# Replacements in a nanobody against a DUF3782 domain-containing protein

The target is a DUF3782 domain-containing protein from Bacteroidota.

Target sequence: MDSNEVNEPYVPYGRPATFEQVWRMFQETDERFKETDKRFKETDKEIKELSRLFTTQWGKLVESLVEGDLIKLLRERGIKVDSTIQRRKGNLNGENFEFDIIAINGDEIVIVEVKTTLRVEDINYFHRKLWKSKDFMPEYKERKIYGAVAFITAEGAADRMAEKIGMFVIKATGNSSSIINKSGFKPKIF

Starting nanobody, numbered sequentially along the chain: QVQLQESGGGLVQAGGSLRLSCTVSGRTEDIVLAGWFRQAAGKGREFVAAMNLVAGKTYHTDSVKGRFTISKDSAKNTMYLQMNSLKPEDTAVYYCAHGEFVVDVDDPEDYDNWGQGTQVTVSS

A model of the two together, with the target as the first chain:
């Protein structure tokens, strides 16, 4: 008796419920819960897909903004790059790699990692990738390789960590970007 | 968590050789920099040698260049310091260390984890 209190019958106006009426009400309620749960799962799936598309488009926008300024910014800091390569991809011994932007001249390259939000773990991952870059791209083995991070926002001290490691730090704002490293900054060769 | 253990220290005559080992346990996938430092009695900790474990690049302080060689065995998670042509001034406690980033390889503050140390004594 007491085990089904939440299943107490509801009957229209003034008549006692039959067992069949009660059972039908439970079946209809259960079907409605199942249908509502399906709709939440479908909506959640749609929200996740929209979030992925938005994040992808924001990332591409930041890359375009940074790429548009990159040659000028680096030349102002004494690295006389003259061209860029976007999304340099490859595979080495089953390991896929991708570099977001590469700015290049005959002697030097600057590899740029682009994030909407820069975190310390992003710097750790990019730092390892930079040290592998001559293995991934042996055509640059004799070049001076510099690193840069570009972002809209940075969490914690990620931007200071990047500078301490010897990376250029590029902040993207509105319709432009700038190198925000302190005066006297000297980039590390990777 | 990363744990480091040195071995291979001891007493050796000037001109002799020793090989130090540093065995690493724990999570090592984030480690890029490995190094050796030494501390003689009454002195501060001095940089000896380091290795970029990803790029394979090595670094040596001038006083050991040509005499000491740093190397690794990735299968055993072990780093080595081969010390040849030892001099009495090489007498010290030798420490191995690991770091996630390559900043200043000769700065102890850029290393995140340290071993307990092993004594090397070079008699004249």
């Amino acid at each position: 008796m007491d085990s089904n209190e939440v299943n107490e019958p509801y009957v229209p106006y003034g008549r006692p419920a039959t067992f069949e009426q009660v059972w039908r009400m439970f079946q209809e309620t259960d079907e409605r819960f199942k249908e509502t749960d399906k709709r939440f799962k479908e909506t959640d799936k749609e929200i996740k897909e929209l979030s992925r598309l938005f994040t992808t488009q924001w990332g591409k926008l930041v890359e375009s903004l940074v790429e548009g300024d990159l040659i000028k910014l680096l030349r102002e800091r004494g690295i006389k790059v003259d061209s860029t390569i976007q999304r340099r991809k490859g595979n080495l011994n089953g390991e896929n790699f991708e570099f977001d932007i590469i700015a290049i001249n005959g002697d030097e390259i600057v590899i740029v990692e682009v994030k909407t939000t820069l975190r310390v773990e992003d710097i750790n991952y990019f730092h390892r990738k930079l040290w592998k870059s001559k293995d991934f791209m042996p055509e640059y083995k004799e070049r001076k390789i510099y690193g840069a991070v570009a972002f809209i926002t940075a969490e914690g001290a990620a931007d200071r960590m990047a500078e301490k490691i010897g990376m250029f730090v590029i902040k993207a704002t509105g319709n432009s970007s700038s190198i925000i490293n302190k005066s006297g900054f000297k980039p590390k060769i990777f | 968590q990363v744990q480091l253990q040195e071995s291979g220290g001891g007493l050796v005559q000037a001109g002799g050789s020793l090989r130090l080992s540093c065995t690493v346990s724990g999570r090592t996938e984030d480690i890029v920099l490995a190094g050796w430092f030494r501390q003689a009695a009454g002195k501060g900790r001095e940089f000896v040698a380091a290795m970029n474990l990803v790029a394979g690049k090595t670094y040596h302080t001038d006083s050991v260049k040509g005499r000491f060689t740093i190397s690794k065995d990735s299968a055993k998670n072990t780093m080595y310091l081969q010390m040849n042509s030892l001099k009495p001034e090489d007498t010290a406690v030798y420490y191995c260390a690991h770091g996630e980033f390559v900043v200043d390889v000769d700065d102890p503050e850029d290393y995140d984890n340290w071993g307990q140390g092993t004594q090397v004594t070079v008699s004249s």

Every structure and binding effect described here was predicted by computation, and none was measured.

## N to Q at position 52, F to L at position 101

The nanobody's N52, in CDR2, lay against target W131, while F101, in CDR3, contacted target I123, N124, H127, M161 and I165. Replacing both made the modelled interaction much weaker than in the starting design. The mutant had no reliable pose, and the damage could not be assigned to either replacement alone.

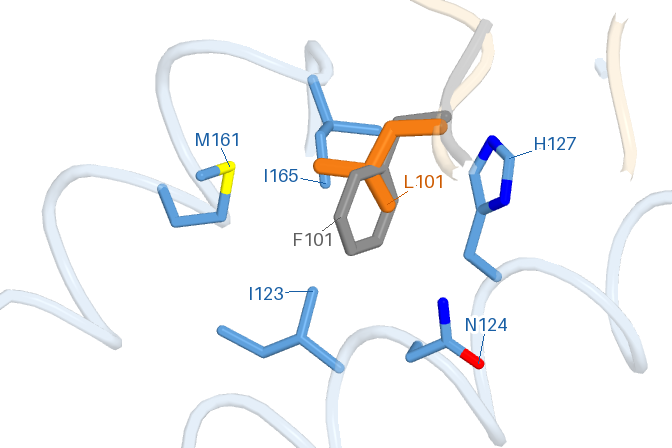
F to L at position 101, overlaid on the earlier pose near I123, H127 and M161, with the old side chain gray, the new one orange and target residues blue. In every panel, a dashed line is a polar contact in that particular model; the text goes by what most predictions agree on, which may be fewer bonds.

## V to I at position 32

V32, in CDR1, rested on target H127 and R128. Isoleucine was predicted to be strongly deleterious, leaving the binding arrangement uncertain. It adds just one carbon to valine, so the space beside these helical target residues may already have been full.

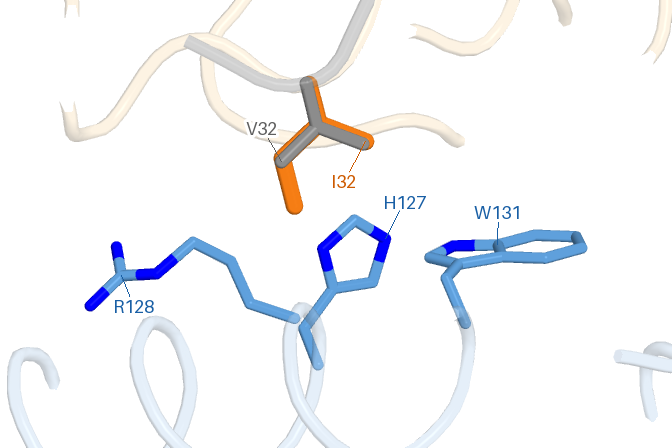
V to I at position 32, overlaid on the earlier pose beside H127, R128 and W131.

## E to G at position 29, F to L at position 101

E29, in CDR1, only grazed target R128, whereas F101 covered the patch around target I123 and M161. This pair was predicted to be roughly neutral, and the starting design was kept.

G29 formed a backbone hydrogen bond with R128, and the nanobody's V54 also reached that arginine. L101 kept H127, M161 and I165 but lost I123 and N124. Gains in one place may have offset losses in another.

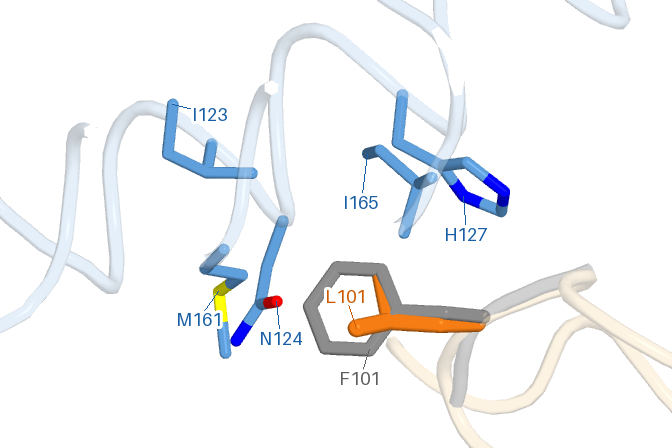
F to L at position 101, with target I123, N124, H127, M161 and I165.

## A to V at position 55

A55, in CDR2, sat against target W131. With valine there, the modelled interaction became far weaker and the nanobody could not be placed with confidence. A methyl group can lie very close to a tryptophan ring, and a branched side chain probably needed more room.

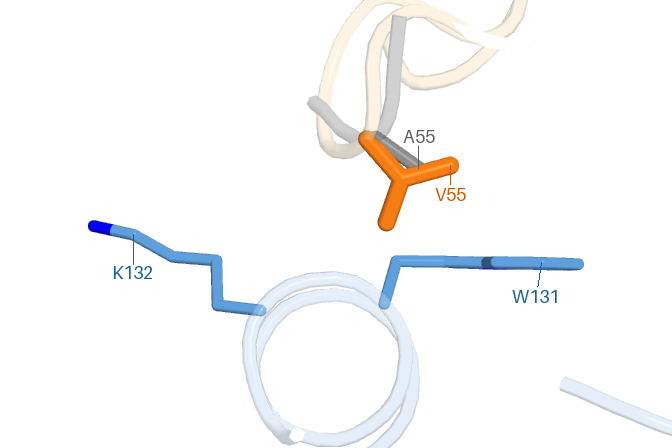
A to V at position 55, overlaid on the earlier pose near W131 and K132.

## N to V at position 52

N52 was another neighbor of target W131. Valine alone at this position was predicted to be highly deleterious, and no dependable pose emerged. A hydrophobic residue might seem a natural partner for tryptophan, but asparagine's shape or hydrogen bonding may have been supporting the CDR2 loop.

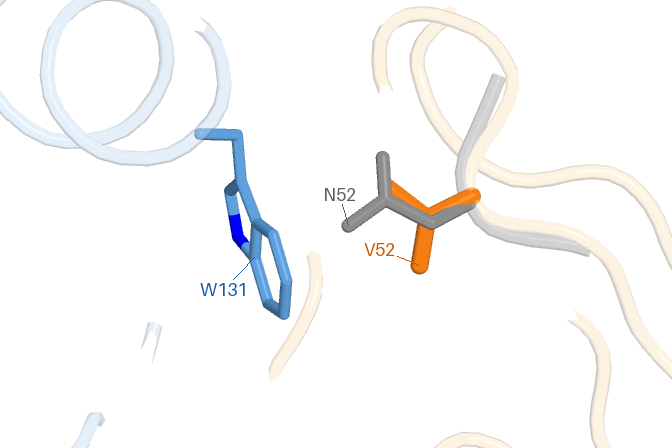
N to V at position 52, beside target W131.

## E to D at position 29, E to L at position 100

Both glutamates made only marginal contact, E29 with target R128 and E100, in CDR3, with target N124 and H127. The modelled interaction got stronger, and this mutant became the best design so far, carrying both replacements forward.

D29 made a backbone hydrogen bond with R128, while L100 and the unchanged D30 each made one with N124. Leucine's side chain cannot hydrogen-bond, so the loops had probably settled differently against the target helix. Neither replacement was tested alone, so the credit belongs to the pair.

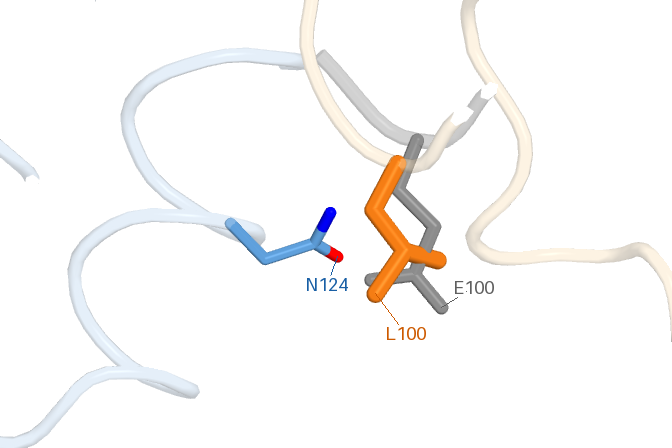
E to L at position 100, beside target N124.

## F to V at position 101

F101 bridged target I123, N124 and H127 on one helical stretch and M161 and I165 on another. Valine weakened the modelled interaction sharply relative to the new best design so far, and gave no trustworthy pose. Although hydrophobic, it was probably too short to span both stretches.

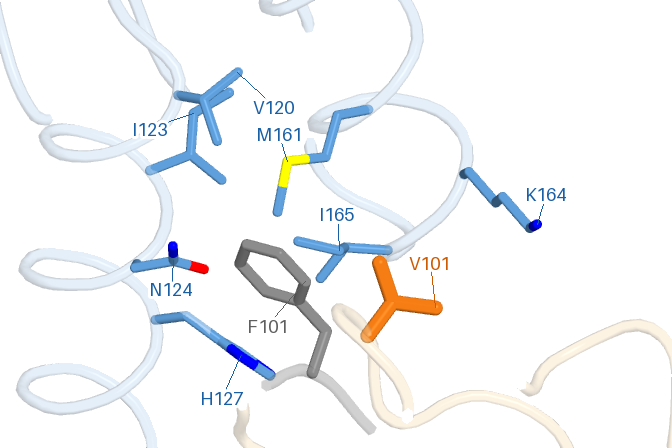
F to V at position 101, among target residues including V120, I123, M161 and I165.

## F to L at position 101, V to S at position 102

Next to F101 and its largely hydrophobic patch, the nanobody's V102 touched target H127 and W131. The double replacement was predicted to be very deleterious, with the pose left unresolved. Shrinking two adjacent nonpolar side chains may have stripped too much packing from CDR3, though their separate contributions were unclear.

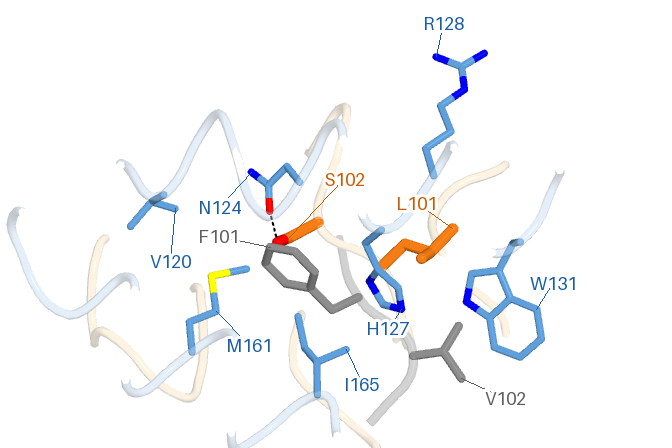
F to L at position 101 and V to S at position 102, near target H127, W131, M161 and I165.

## D to W at position 29, N to W at position 52

D29 had a backbone hydrogen bond with target R128, and N52 by now only brushed target W131. Introducing two tryptophans left the modelled interaction much weaker. No convincing pose remained to explain why, but either bulky ring could have crowded the target or distorted its own loop.

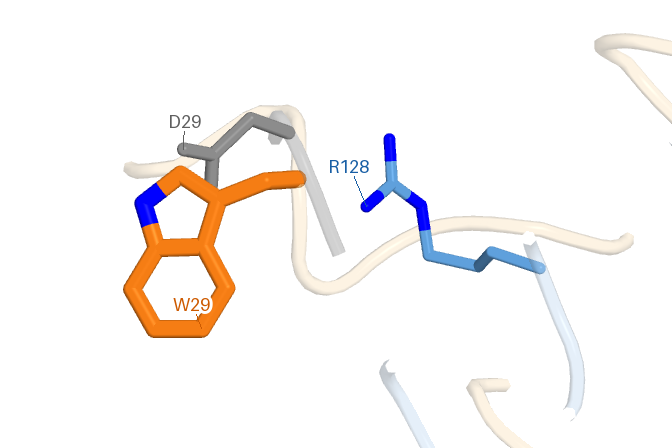
D to W at position 29, overlaid on the earlier pose beside R128.

## D to S at position 110

D110, in CDR3, formed a salt bridge with target K164. Serine was predicted to be deleterious, though not drastically. S110 had no consistent contact with the target, and the nanobody's V102 also lost its packing against H127. A short, uncharged side chain cannot replace the ion pair, which may have helped hold the rest of the loop in position.

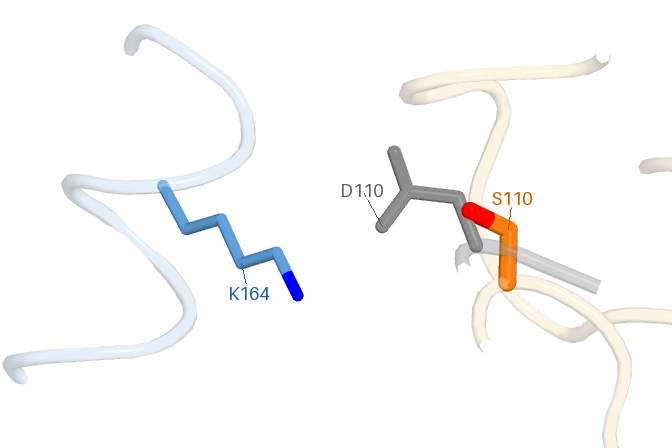
D to S at position 110, with target K164.

## L to D at position 100

L100 was linked to target N124 by a backbone hydrogen bond. The modelled interaction got far weaker with aspartate, and the mutant lacked a reliable pose.

A backbone bond can still depend on the side chain, which influences loop shape. Holding a charge close to the main chain may have been costly here, although the starting design had accommodated the longer glutamate.

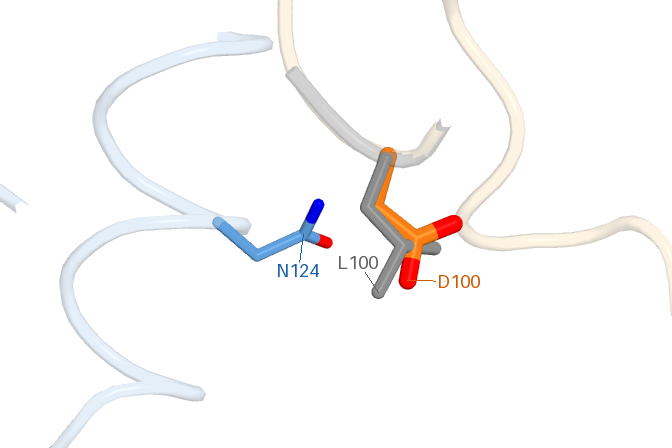
L to D at position 100, overlaid on the earlier pose beside N124.

## F to L at position 101

This mutant isolated the leucine replacement, removing the ring that touched target I123, N124, H127, M161 and I165. The modelled interaction got weaker.

L101 again retained H127, M161 and I165 while losing I123 and N124. The backbone hydrogen bonds from the nanobody's D30 and L100 to N124 disappeared too. The ring therefore seemed to help seat neighboring residues, and the earlier neutral result with leucine probably depended on its different sequence context.

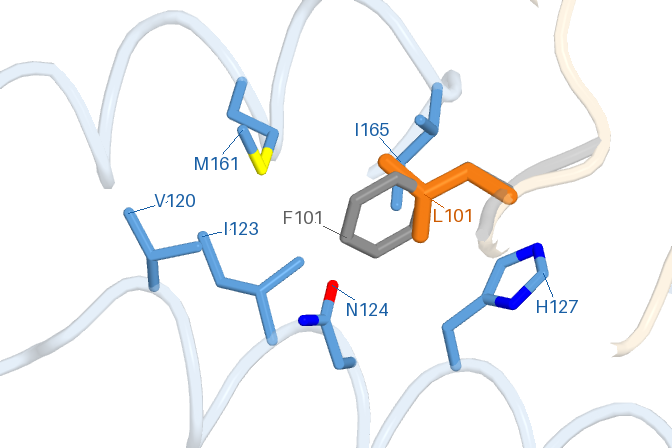
F to L at position 101, with target V120, I123, N124, H127, M161 and I165.

## F to T at position 101

Here F101, with its contacts to target I123, M161, I165 and their neighbors, gave way to threonine. The predicted effect was severely deleterious, and no pose could be trusted. Threonine is about as small as valine and adds a hydroxyl, so it probably left much of this nonpolar surface uncovered.

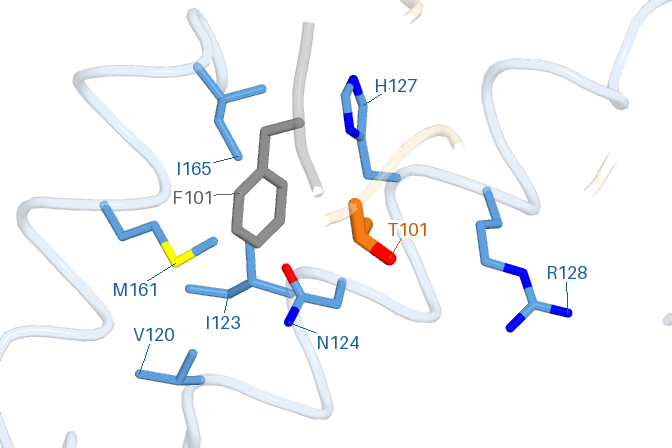
F to T at position 101, among target residues including I123, H127, M161 and I165.

## D to N at position 29, F to Q at position 101

D29 was hydrogen-bonded through backbone to target R128, and F101 occupied the patch around target M161. With an amide at each position, the modelled interaction weakened greatly and the placement became doubtful. Glutamine's polar tip would be a poor match for that patch, but losing the negative charge near R128 may also have contributed.

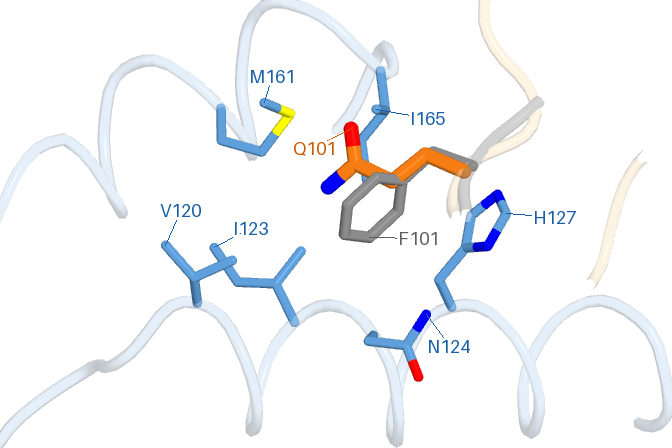
F to Q at position 101, overlaid on the earlier pose near I123, H127, M161 and I165.

## L to E at position 100, D to E at position 110

L100 shared a backbone hydrogen bond with target N124, and D110 paired with target K164. The two glutamates were predicted to be strongly deleterious, yielding no credible pose. One reversed part of the earlier beneficial pair, and the other kept the charge but lengthened the side chain. Either could have disturbed the fit of CDR3.

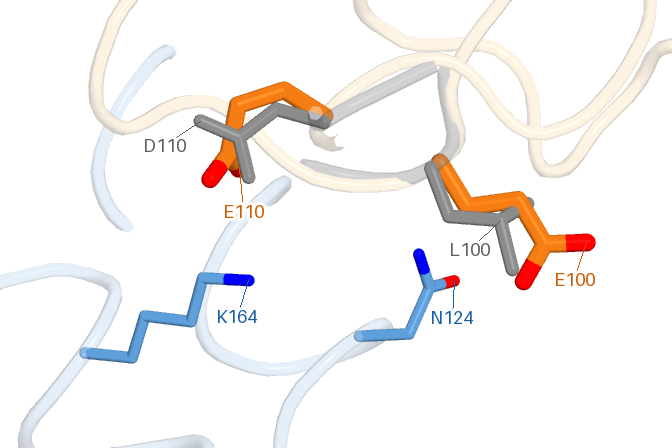
L to E at position 100 and D to E at position 110, overlaid on the earlier pose near N124 and K164.

## D to N at position 30

D30, in CDR1, had begun with a salt bridge to target R128, but in the best design so far its contact was a backbone hydrogen bond with N124. Asparagine was predicted to be beneficial, and it was carried forward with D29 and L100.

N30 kept the same bond, so its contacts did not explain the gain. Perhaps a charge that was no longer paired, and sat next to the acidic D29, had become a burden.

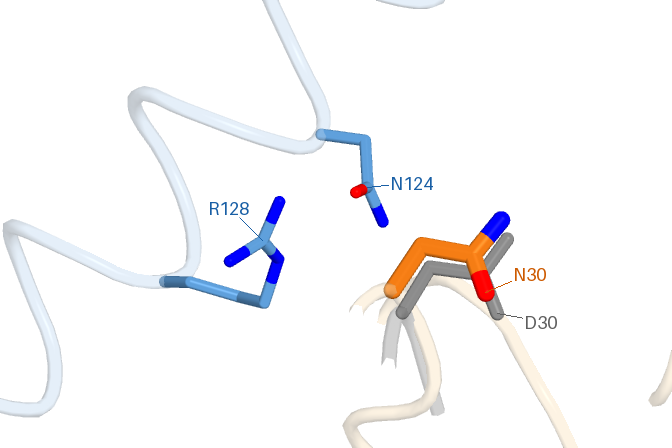
D to N at position 30, with target N124 and R128.

## F to Y at position 101

In the updated design, F101 touched target V120 as well as I123, N124, H127, M161 and I165. Tyrosine made the modelled interaction much weaker, with no well-defined pose. It differs only by a hydroxyl, which suggests that the ring's tip had no spare room or no hydrogen-bonding partner.

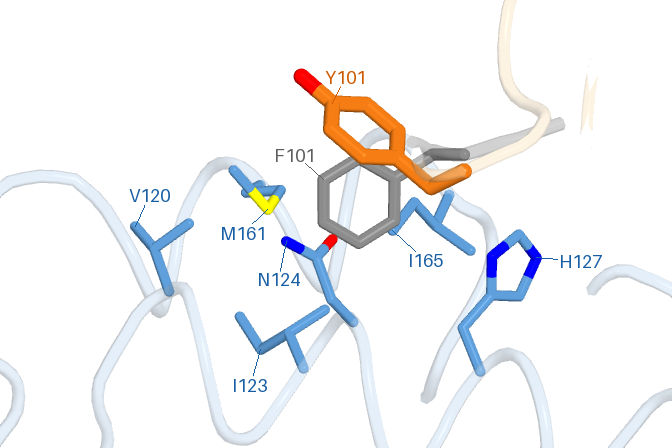
F to Y at position 101, with target V120, I123, N124, H127, M161 and I165.

## V to Y at position 102

V102 rested against target W131. Tyrosine was predicted to be highly deleterious, and the nanobody's position became uncertain. Aromatic rings can stack, but this one was probably too large for the space that valine had occupied.

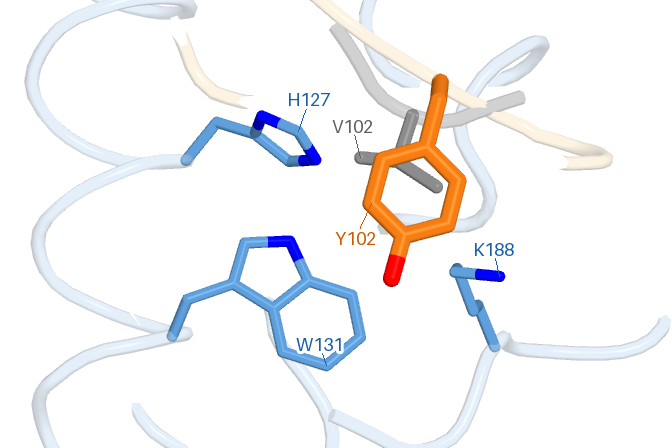
V to Y at position 102, near target H127, W131 and K188.

## The best design overall

The best design combined E to D at position 29, D to N at position 30 and E to L at position 100. Its modelled interaction was far stronger than that of the starting nanobody, although the predicted interface was only moderately confident.

Final sequence: QVQLQESGGGLVQAGGSLRLSCTVSGRTDNIVLAGWFRQAAGKGREFVAAMNLVAGKTYHTDSVKGRFTISKDSAKNTMYLQMNSLKPEDTAVYYCAHGLFVVDVDDPEDYDNWGQGTQVTVSS

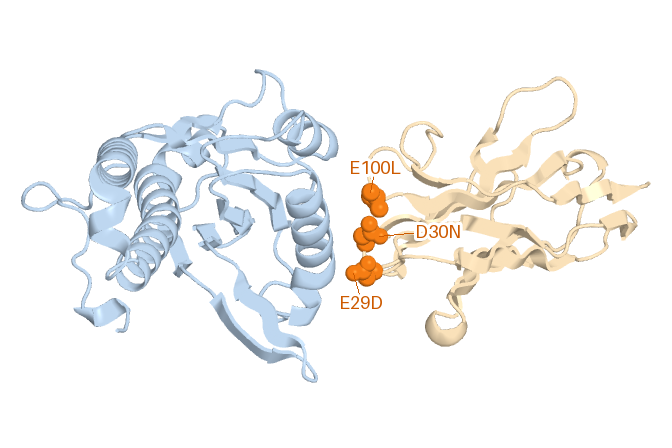
The whole final complex, with the target pale blue, the nanobody pale orange and the side chains that differ from the start as orange spheres.

## What the predictions favor for this target

The predictions favor phenylalanine at nanobody position 101, spanning target V120, I123, N124, H127, M161 and I165. Leucine was a poorer substitute, and valine, threonine and tyrosine were much poorer. Nearby, they favor aspartate at 110 to pair with target K164. The nanobody's V103 packed against K164 and I165 but was never varied.

Along target H127, R128 and W131, compact side chains fared best: valine at nanobody positions 32 and 102, and alanine at 55. The untested V54 added packing on W131 and K132. Asparagine at 52 is worth keeping despite its light contact, since every mutant that changed it did badly.

The predicted gains came from nanobody residues making backbone hydrogen bonds with target R128 and N124: D29 together with L100, and then the neutral amide of N30. The predictions argue against adding bulk at 32, 55 or 102, placing aspartate at 100, removing the charge at 110, or altering the ring at 101.